The target is a VOC domain-containing protein from Bacillales.

Target sequence: MKILKILHRIYLASEQLDSMVSFYEQLLQEKCSLRFSYPQVGLELAQVGSFLLIAGKEEALQPFRAIQLTVLVESMEEAQRVLLKEGAQILVEPKQVPTGWNMRVKHPDGIIVEYVEHKR

Starting binder sequence: SKEREEVLLQAKKLLKEKMKGDDELIELIMEVLERSGFGPREMIEIVEKIIELYKEGNEERIRQMLDLIDEFDPFSNDSN

Folding the sequences together gives this model.
């Protein structure tokens, strides 16, 4: 199982986003690499290094708040096989999306992770 | 909506002009935008950001943006 990238998901109130983007830029000495608004779902998103900042009202955050990591993997099939072997629980089976595949997993320590494969 | 469909057509044309030669990536972008809940104005803003990232050589960031759009869209294009 090859992990290509790990993003740490940080959930914020909308008014916290600007200051927290600045905080992570200073902490990491990196500029924000991606920032955009999705007003129809009530969210604003920003990425600084390996931190994915997700801002919105609690109502908009609630469906996602339990997910702590996004993990990009080379192979969804291999990731699922390894995770099951190592005692993880598949919460949402792999589903096809335009960019590839997504799967939601609970690790043995209780953290919830979104696993992602991009189609090549 | 009719306005949204027109903006999607304009977005595809603009992406083809600005991202010459990357037809596979353009098709991926259009599939995500068509499924998304963005309205016409937000569609234009997103396309402009994608083109900016492309000019910076940041195809990985474009894919990350597309992942986020798809993840946070609870439904296909039917009413957002």
């Amino acid at each position: 199982m090859k992990i290509l990238k790990i993003l740490h998901r940080i959930y914020l109130a909308s008014e916290q986003l600007d200051s927290m983007v600045s905080f992570y830029e200073q902490l990491l000495q990196e500029k924000c690499s991606l920032r955009f608004s999705y007003p129809q779902v009530g969210l604003e998103l920003a990425q600084v290094g390996s931190f994915l900042l997700i801002a919105g009202k609690e109502e908009a955050l609630q469906p996602f708040r339990a997910i702590q990591l996004t993990v990009l993997v080379e192979s969804m099939e291999e990731a699922q096989r390894v995770l099951l072997k190592e005692g993880a629980q598949i919460l949402v089976e792999p589903k096809q999306v335009p960019t590839g595949w997504n799967m939601r997993v609970k690790h043995p320590d209780g953290i919830i992770v979104e696993y992602v494969e991009h189609k090549r | 909506s009719k306005e949204r469909e027109e903006v999607l057509l304009q977005a595809k044309k603009l992406l083809k002009e600005k991202m010459k030669g990357d037809d596979e990536l353009i098709e991926l972008i259009m599939e995500v935008l068509e499924r998304s809940g963005f309205g016409p104005r937000e569609m234009i803003e997103i396309v402009e950001k994608i083109i900016e990232l492309y000019k910076e050589g940041n195809e990985e960031r474009i894919r990350q943006m597309l992942d986020l759009i798809d993840e946070f869209d609870p439904f296909s294009n039917d009413s957002n």

All structures and binding outcomes here are computed predictions, not measurements.

## Trial 1

Problem: Identify the predicted impact on binding of replacing binder Leu66 with Met and Asp67 with Glu, both in helix 4.

Solution: Predicted strength is essentially unaffected. Met66, like leucine, only grazes target Thr99. The longer Glu67 keeps a hydrogen bond to target His118 and reaches target Val116, but loses the bond to target Thr99. The starting design stays the baseline, which only an improvement displaces.

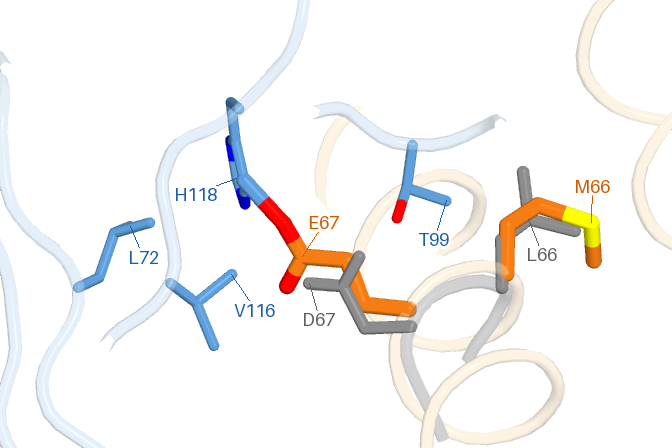
Asp67 to Glu and Leu66 to Met near target Thr99, Val116 and His118, with old side chains gray, new ones orange and target residues blue. In every panel, a dashed line is a polar contact in that particular model; the discussion ignores those that don't recur across predictions.

## Trial 2

Problem: Do Leu28 to Phe in helix 2 and Asp70 to Leu in helix 4 improve recognition of the target?

Solution: No, predicted recognition worsens greatly. Leu70 lies against target Val97, Pro98 and Thr99, a loop that aspartate hardly reaches, but binder positions 28 and 32 both lose target Pro98. Disturbed packing there may be responsible, though neither replacement is tested alone.

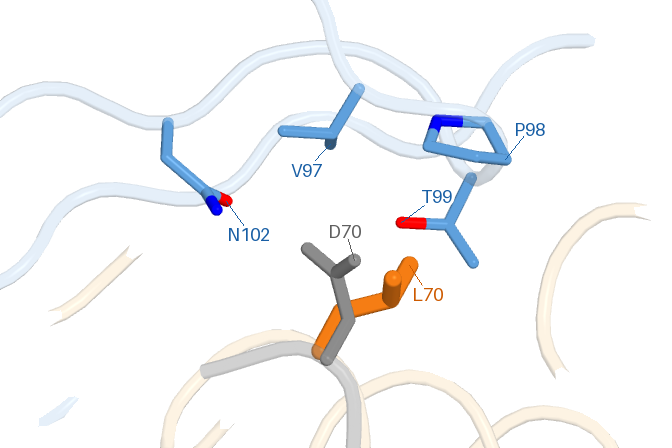
Asp70 to Leu near target Val97, Pro98 and Thr99.

## Trial 3

Problem: True or false: Asn80 to Gln, at the binder's C-terminus, would cost some binding.

Solution: False; predicted binding is retained. Neither amide makes lasting contact with the target.

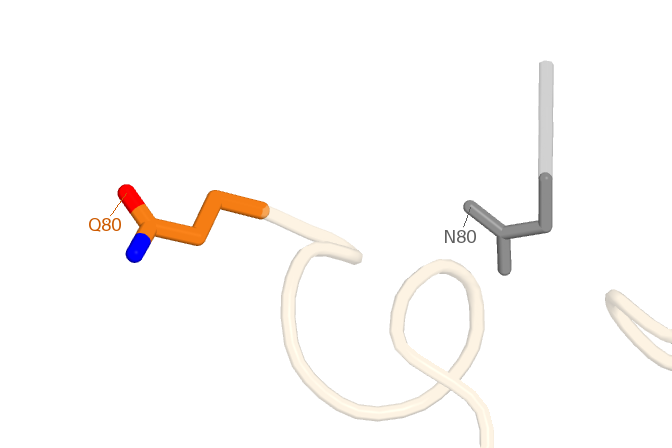
Asn80 to Gln, with the old binder overlaid on the new pose and no target residue nearby.

## Trial 4

Problem: Would the loop variant Asp73 to Leu bind less well than the baseline?

Solution: No, it is expected to bind about as well. Both side chains skim target Tyr38, and leucine also brushes target Val41, probably burying little surface.

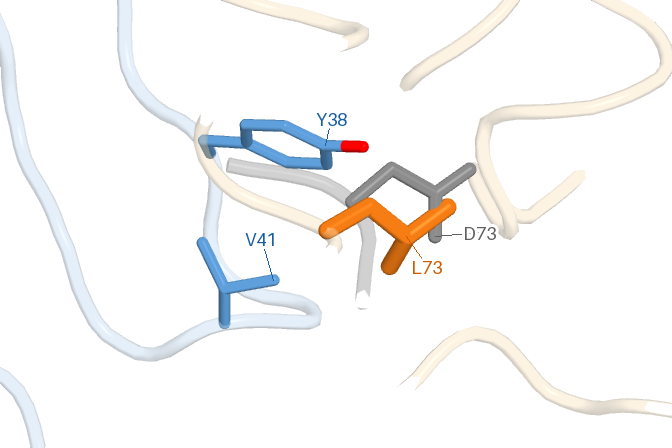
Asp73 to Leu beside target Tyr38 and Val41.

## Trial 5

Problem: Which direction does binding move with Asp67 to Tyr and Phe72 to Glu in helix 4?

Solution: Downward, in the prediction. Phe72 sits against hydrophobic target Leu43, Leu45, Ile54 and Phe64, of which Glu72 keeps only Leu45. It takes over binder Glu71's salt bridge to target Arg9 but approaches the like-charged target Glu114. Tyr67 gives up hydrogen bonds to target Thr99 and His118, so either replacement could contribute.

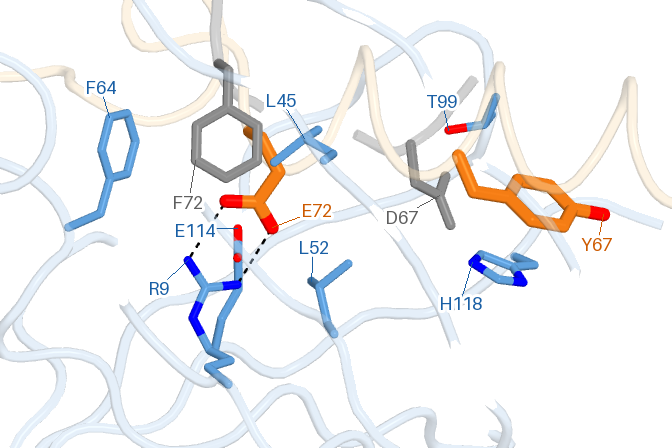
Phe72 to Glu and Asp67 to Tyr with target Arg9, Leu45, Glu114 and His118.

## Trial 6

Problem: Explain briefly how Leu28 to Met, Ser36 to Leu, Phe38 to Ile and Arg61 to Met change binding.

Solution: They leave predicted binding much as is. In helix 4, Met61 keeps target Ser33 and adds target Leu34 and Gln47. Met28 trades target Pro98 for Lys119. In the loop, Ile38 adds target Gln40 and Leu36 stays peripheral. Lost hydrogen bonds to target Tyr38 and Gln40 may offset the gains.

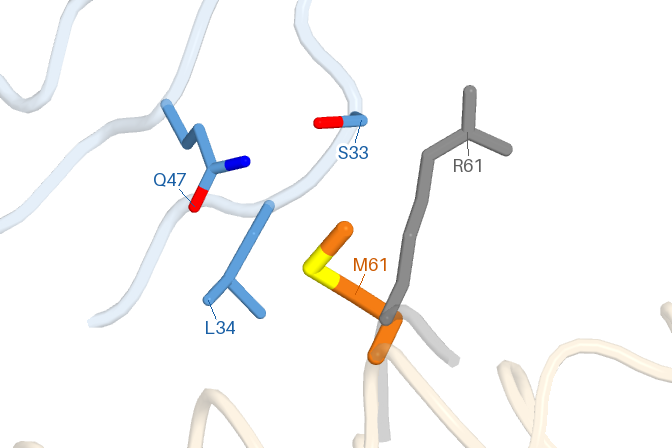
Arg61 to Met near target Ser33, Leu34 and Gln47.

## Trial 7

Problem: Identify the impact of Glu42 to His, in helix 3, on binding strength.

Solution: Modelled strength hardly changes. Histidine keeps target Pro39 but loses the packing and hydrogen bond with target Gln40, suggesting that these are dispensable.

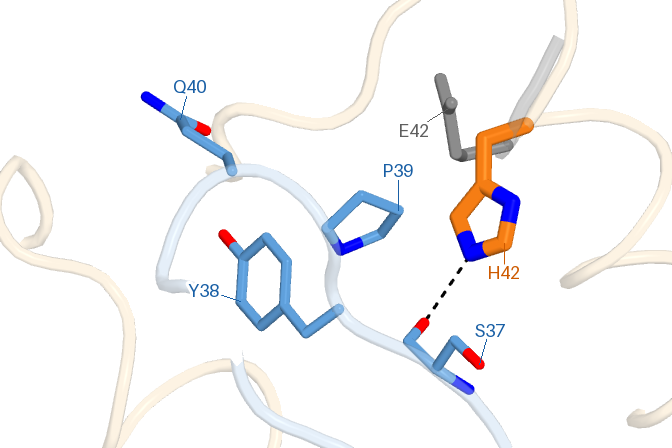
Glu42 to His beside target Pro39 and Gln40.

## Trial 8

Problem: Do Leu28 to Tyr, Lys49 to Gln, Ile69 to Gln and Asp70 to Leu improve recognition?

Solution: No, predicted recognition worsens sharply. The variant cannot be placed reliably, so its contacts are unknown. In the baseline, Lys49 in helix 3 and Ile69 in helix 4 rest on target Phe36, packing that glutamines may weaken. As in trial 2, an aromatic residue at 28 accompanies Leu70, making both suspect.

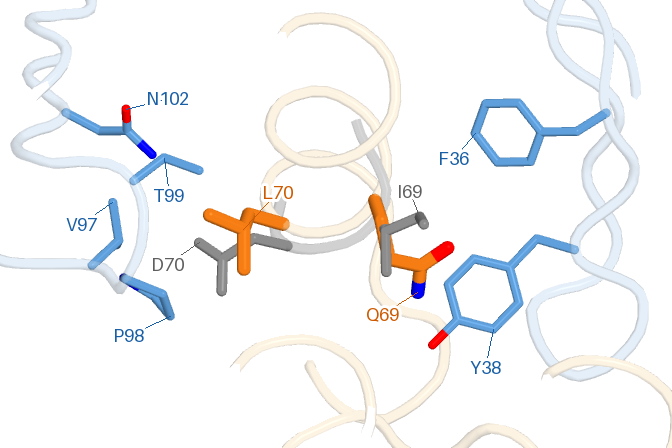
Asp70 to Leu and Ile69 to Gln, overlaid on the baseline pose, near target Phe36, Pro98 and Thr99.

## Trial 9

Problem: True or false: Asp73 to Ile would cost some binding.

Solution: False; computed binding is retained. Isoleucine, like aspartate, only grazes target Tyr38, so a hydrophobic side chain again seems to offer little here.

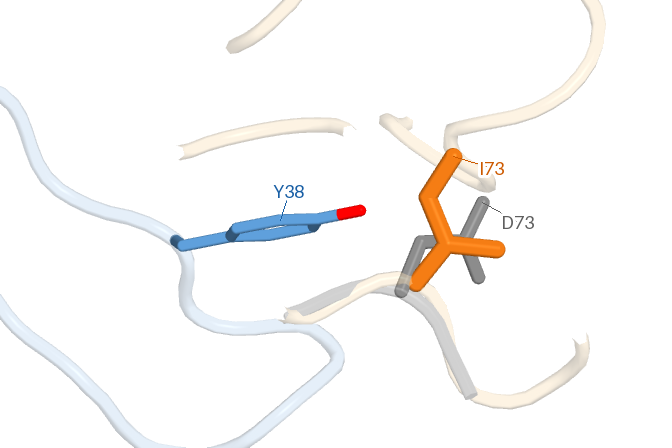
Asp73 to Ile beside target Tyr38.

## Trial 10

Problem: Would a variant with Phe38 to Glu, Glu42 to Arg, Leu68 to Phe and Glu71 to Leu bind less well than the baseline?

Solution: Yes, it is predicted to bind less well. In helix 4, Leu68 contacts target Phe36 and Leu52, and the larger Phe68 reaches further across the target's strands. However, Leu71 cannot keep the salt bridge to target Arg9, and binder Ile46 leaves target Phe36. Glu38 gains target Gln40 while Arg42 loses it. Lost charge pairing or crowding may outweigh the extra packing.

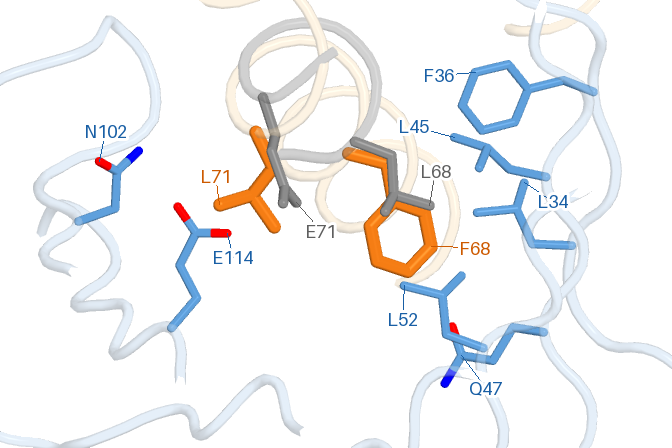
Leu68 to Phe and Glu71 to Leu among target Phe36, Leu45, Leu52 and Glu114.

## Trial 11

Problem: Which direction does binding move with Arg35 to Met in helix 2 and Glu60 to Phe in helix 4?

Solution: Predicted binding stays flat. Met35 covers target Pro98 as arginine does. Phe60 swaps a salt bridge with target Lys5 for packing against it, so that charge pair appears optional.

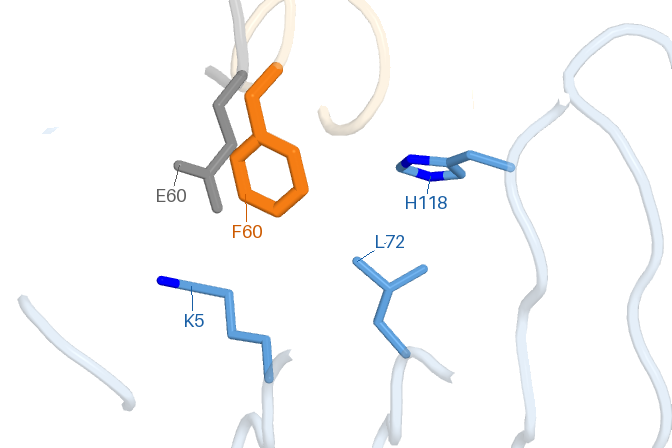
Glu60 to Phe near target Lys5, Leu72 and His118.

## Trial 12

Problem: Explain briefly how Val32 to Ser, Ser36 to Tyr, Leu53 to Met and Ile69 to Tyr change binding.

Solution: They erode predicted binding. In helix 2, the small, polar Ser32 nearly loses valine's contact with target Pro98. Tyr69 keeps target Phe36 and adds target Tyr38, but binder Ile46 comes off that phenylalanine. Tyr36 and Met53 remain marginal. Weaker hydrophobic packing is a plausible cause.

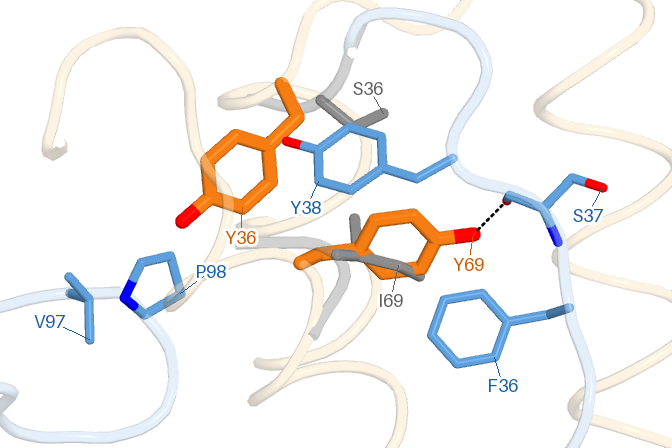
Ile69 to Tyr and Ser36 to Tyr near target Phe36, Tyr38 and Pro98.

## Trial 13

Problem: Identify the impact on binding strength of Ser76 to Asn and Asn80 to Gln, in the binder's tail.

Solution: Predicted strength increases. Ser76 has no stable contact, whereas Asn76 forms a backbone hydrogen bond with target Lys95. Gln80 remains unengaged and is neutral alone in trial 3, so Asn76 probably supplies the gain. Both replacements enter the baseline.

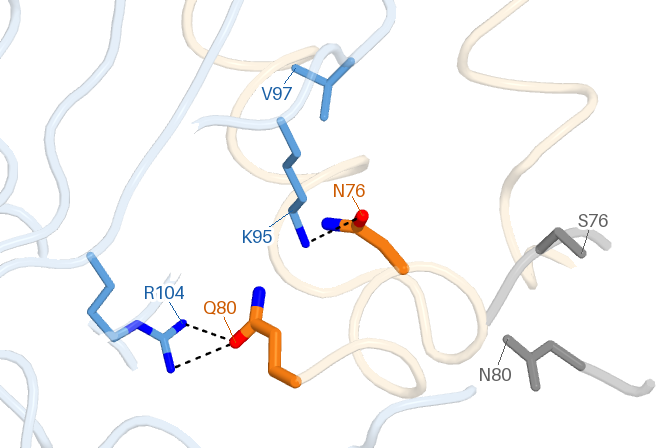
Ser76 to Asn and Asn80 to Gln, with the old binder overlaid on the new pose and target Lys95, Val97 and Arg104 drawn.

## Trial 14

Problem: Does Arg61 to Glu, in helix 4, confer improved recognition?

Solution: Yes, predicted recognition improves. Arginine rests against target Ser33, while glutamate only brushes target Ser33 and Leu34. These contacts do not explain the gain, though the charge reversal may matter. Glu61 joins the baseline.

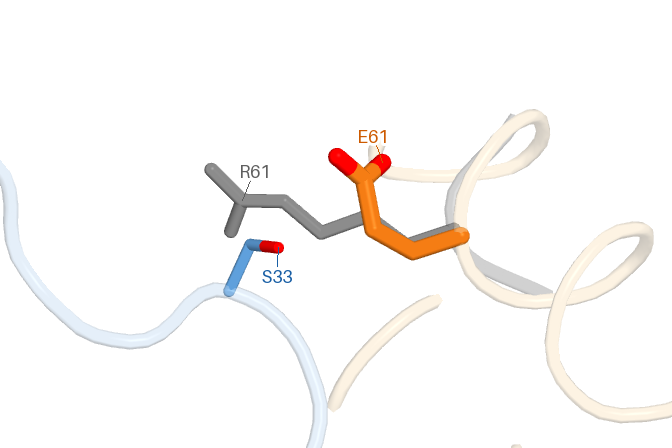
Arg61 to Glu beside target Ser33.

## Trial 15

Problem: True or false: Gly37 to Glu, in the loop after helix 2, would cost some binding.

Solution: False; modelled binding holds steady. The backbone hydrogen bond to target Tyr38 survives, and new packing against that residue brings no clear benefit.

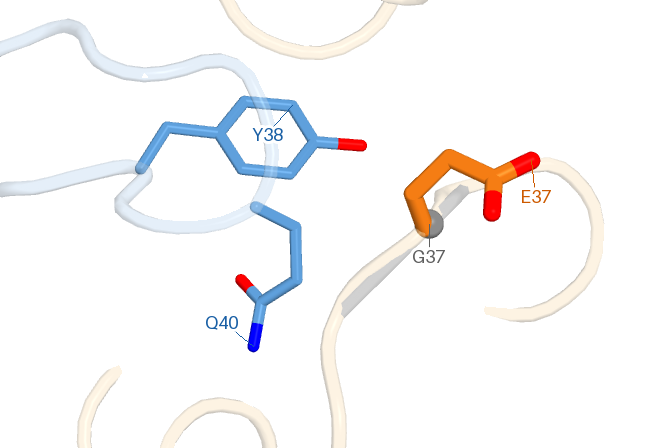
Gly37 to Glu near target Tyr38 and Gln40.

## Trial 16

Problem: Would the Asp70 to Glu variant bind less well than the baseline?

Solution: No, about as well by prediction. Longer by one carbon, glutamate settles against target Val97, Pro98 and Thr99, hydrogen bonding to the threonine, including its backbone. The cost of shedding water may cancel these gains. Asp70 stays in the baseline.

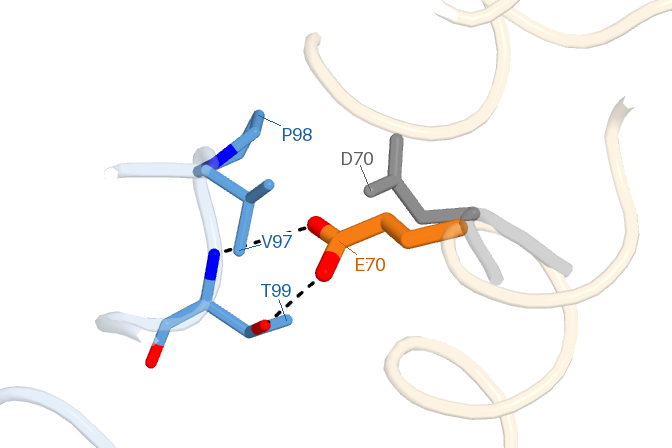
Asp70 to Glu beside target Val97, Pro98 and Thr99.

## Trial 17

Problem: Which direction does binding move with Phe38 to His and Glu60 to Asp?

Solution: Predicted binding moves downward. The more polar His38 still meets target Tyr38, the shorter Asp60 loses target Lys5, and binder Ile46 loses target Phe36. Since trial 11 tolerates losing the salt bridge, reduced packing may matter more.

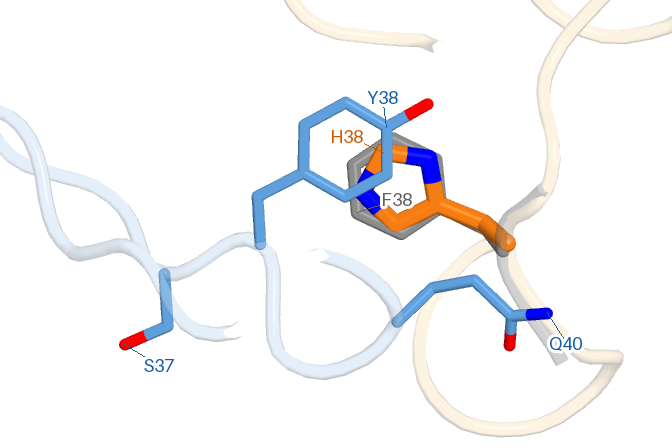
Phe38 to His near target Ser37, Tyr38 and Gln40.

## Trial 18

Problem: Explain briefly how Phe38 to Ile, Arg63 to Val, Glu71 to Gln and Asp73 to Asn change binding.

Solution: They leave computed binding about level. Ile38 keeps target Tyr38, Asn73 meets it more closely, and Val63 in helix 4 settles onto target Thr99 and His118. Gln71 exchanges the salt bridge to target Arg9 for a hydrogen bond, perhaps compensated by less repulsion from target Glu114.

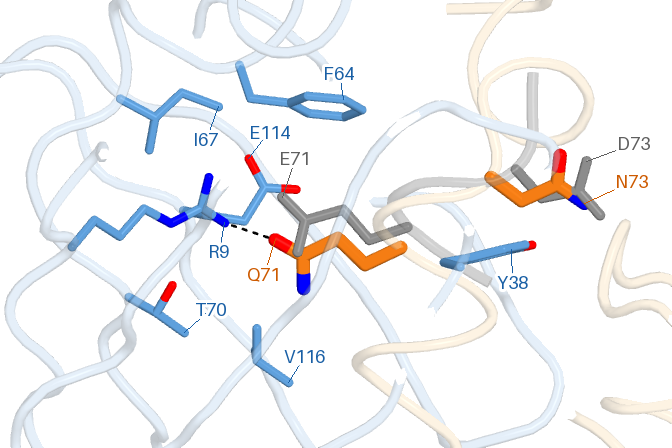
Glu71 to Gln and Asp73 to Asn near target Arg9, Tyr38 and Glu114.

## Trial 19

Problem: Identify the impact of Glu45 to Val, Arg63 to Val, Asp67 to Ser and Asp70 to Glu on binding strength.

Solution: Predicted strength increases. Ser67 keeps the hydrogen bond to target His118 but releases target Thr99, which Glu70 now bonds. Val63 leans on target His118, while position 45 in helix 3 stays out of contact. Glu70 is neutral alone, so the replacements may cooperate, but none can take sole credit. All four are kept.

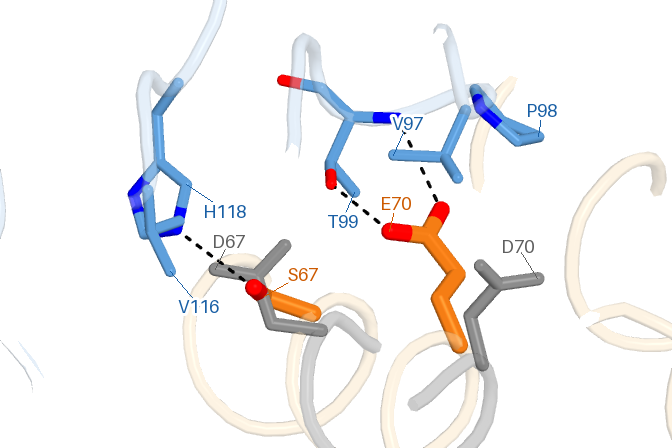
Asp67 to Ser and Asp70 to Glu near target Pro98, Thr99 and His118.

## What the target wants

The best design comes from trial 19 and is predicted to bind far better than the start. It carries Val45, Glu61, Val63, Ser67, Glu70, Asn76 and Gln80.

Final binder sequence: SKEREEVLLQAKKLLKEKMKGDDELIELIMEVLERSGFGPREMIVIVEKIIELYKEGNEEEIVQMLSLIEEFDPFNNDSQ

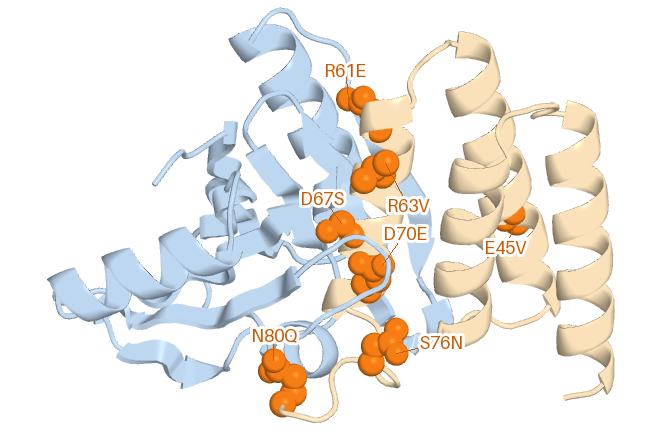
The final complex, with the target pale blue, the binder pale orange and replaced side chains as orange spheres.

The predictions favor a hydrophobic center: binder Ile46, Met65, Leu68 and Ile69 around target Phe36, and binder Phe72 against target Leu43, Leu45, Ile54 and Phe64. They also favor aliphatic side chains at binder 28 and 32 by target Pro98, a hydrophobic one at binder 38, and glutamate or glutamine at binder 71 for target Arg9. The predicted gains come with binder Asn76 by target Lys95, binder Glu61, and the set including binder Val63, Ser67 and Glu70 along target Thr99 and His118.

The predictions disfavor an aromatic residue at binder 28 paired with Leu70 most strongly. Charge at 72, polar side chains at 32 or 38, and Phe68 with Leu71 also look best avoided, although each appears only alongside other replacements.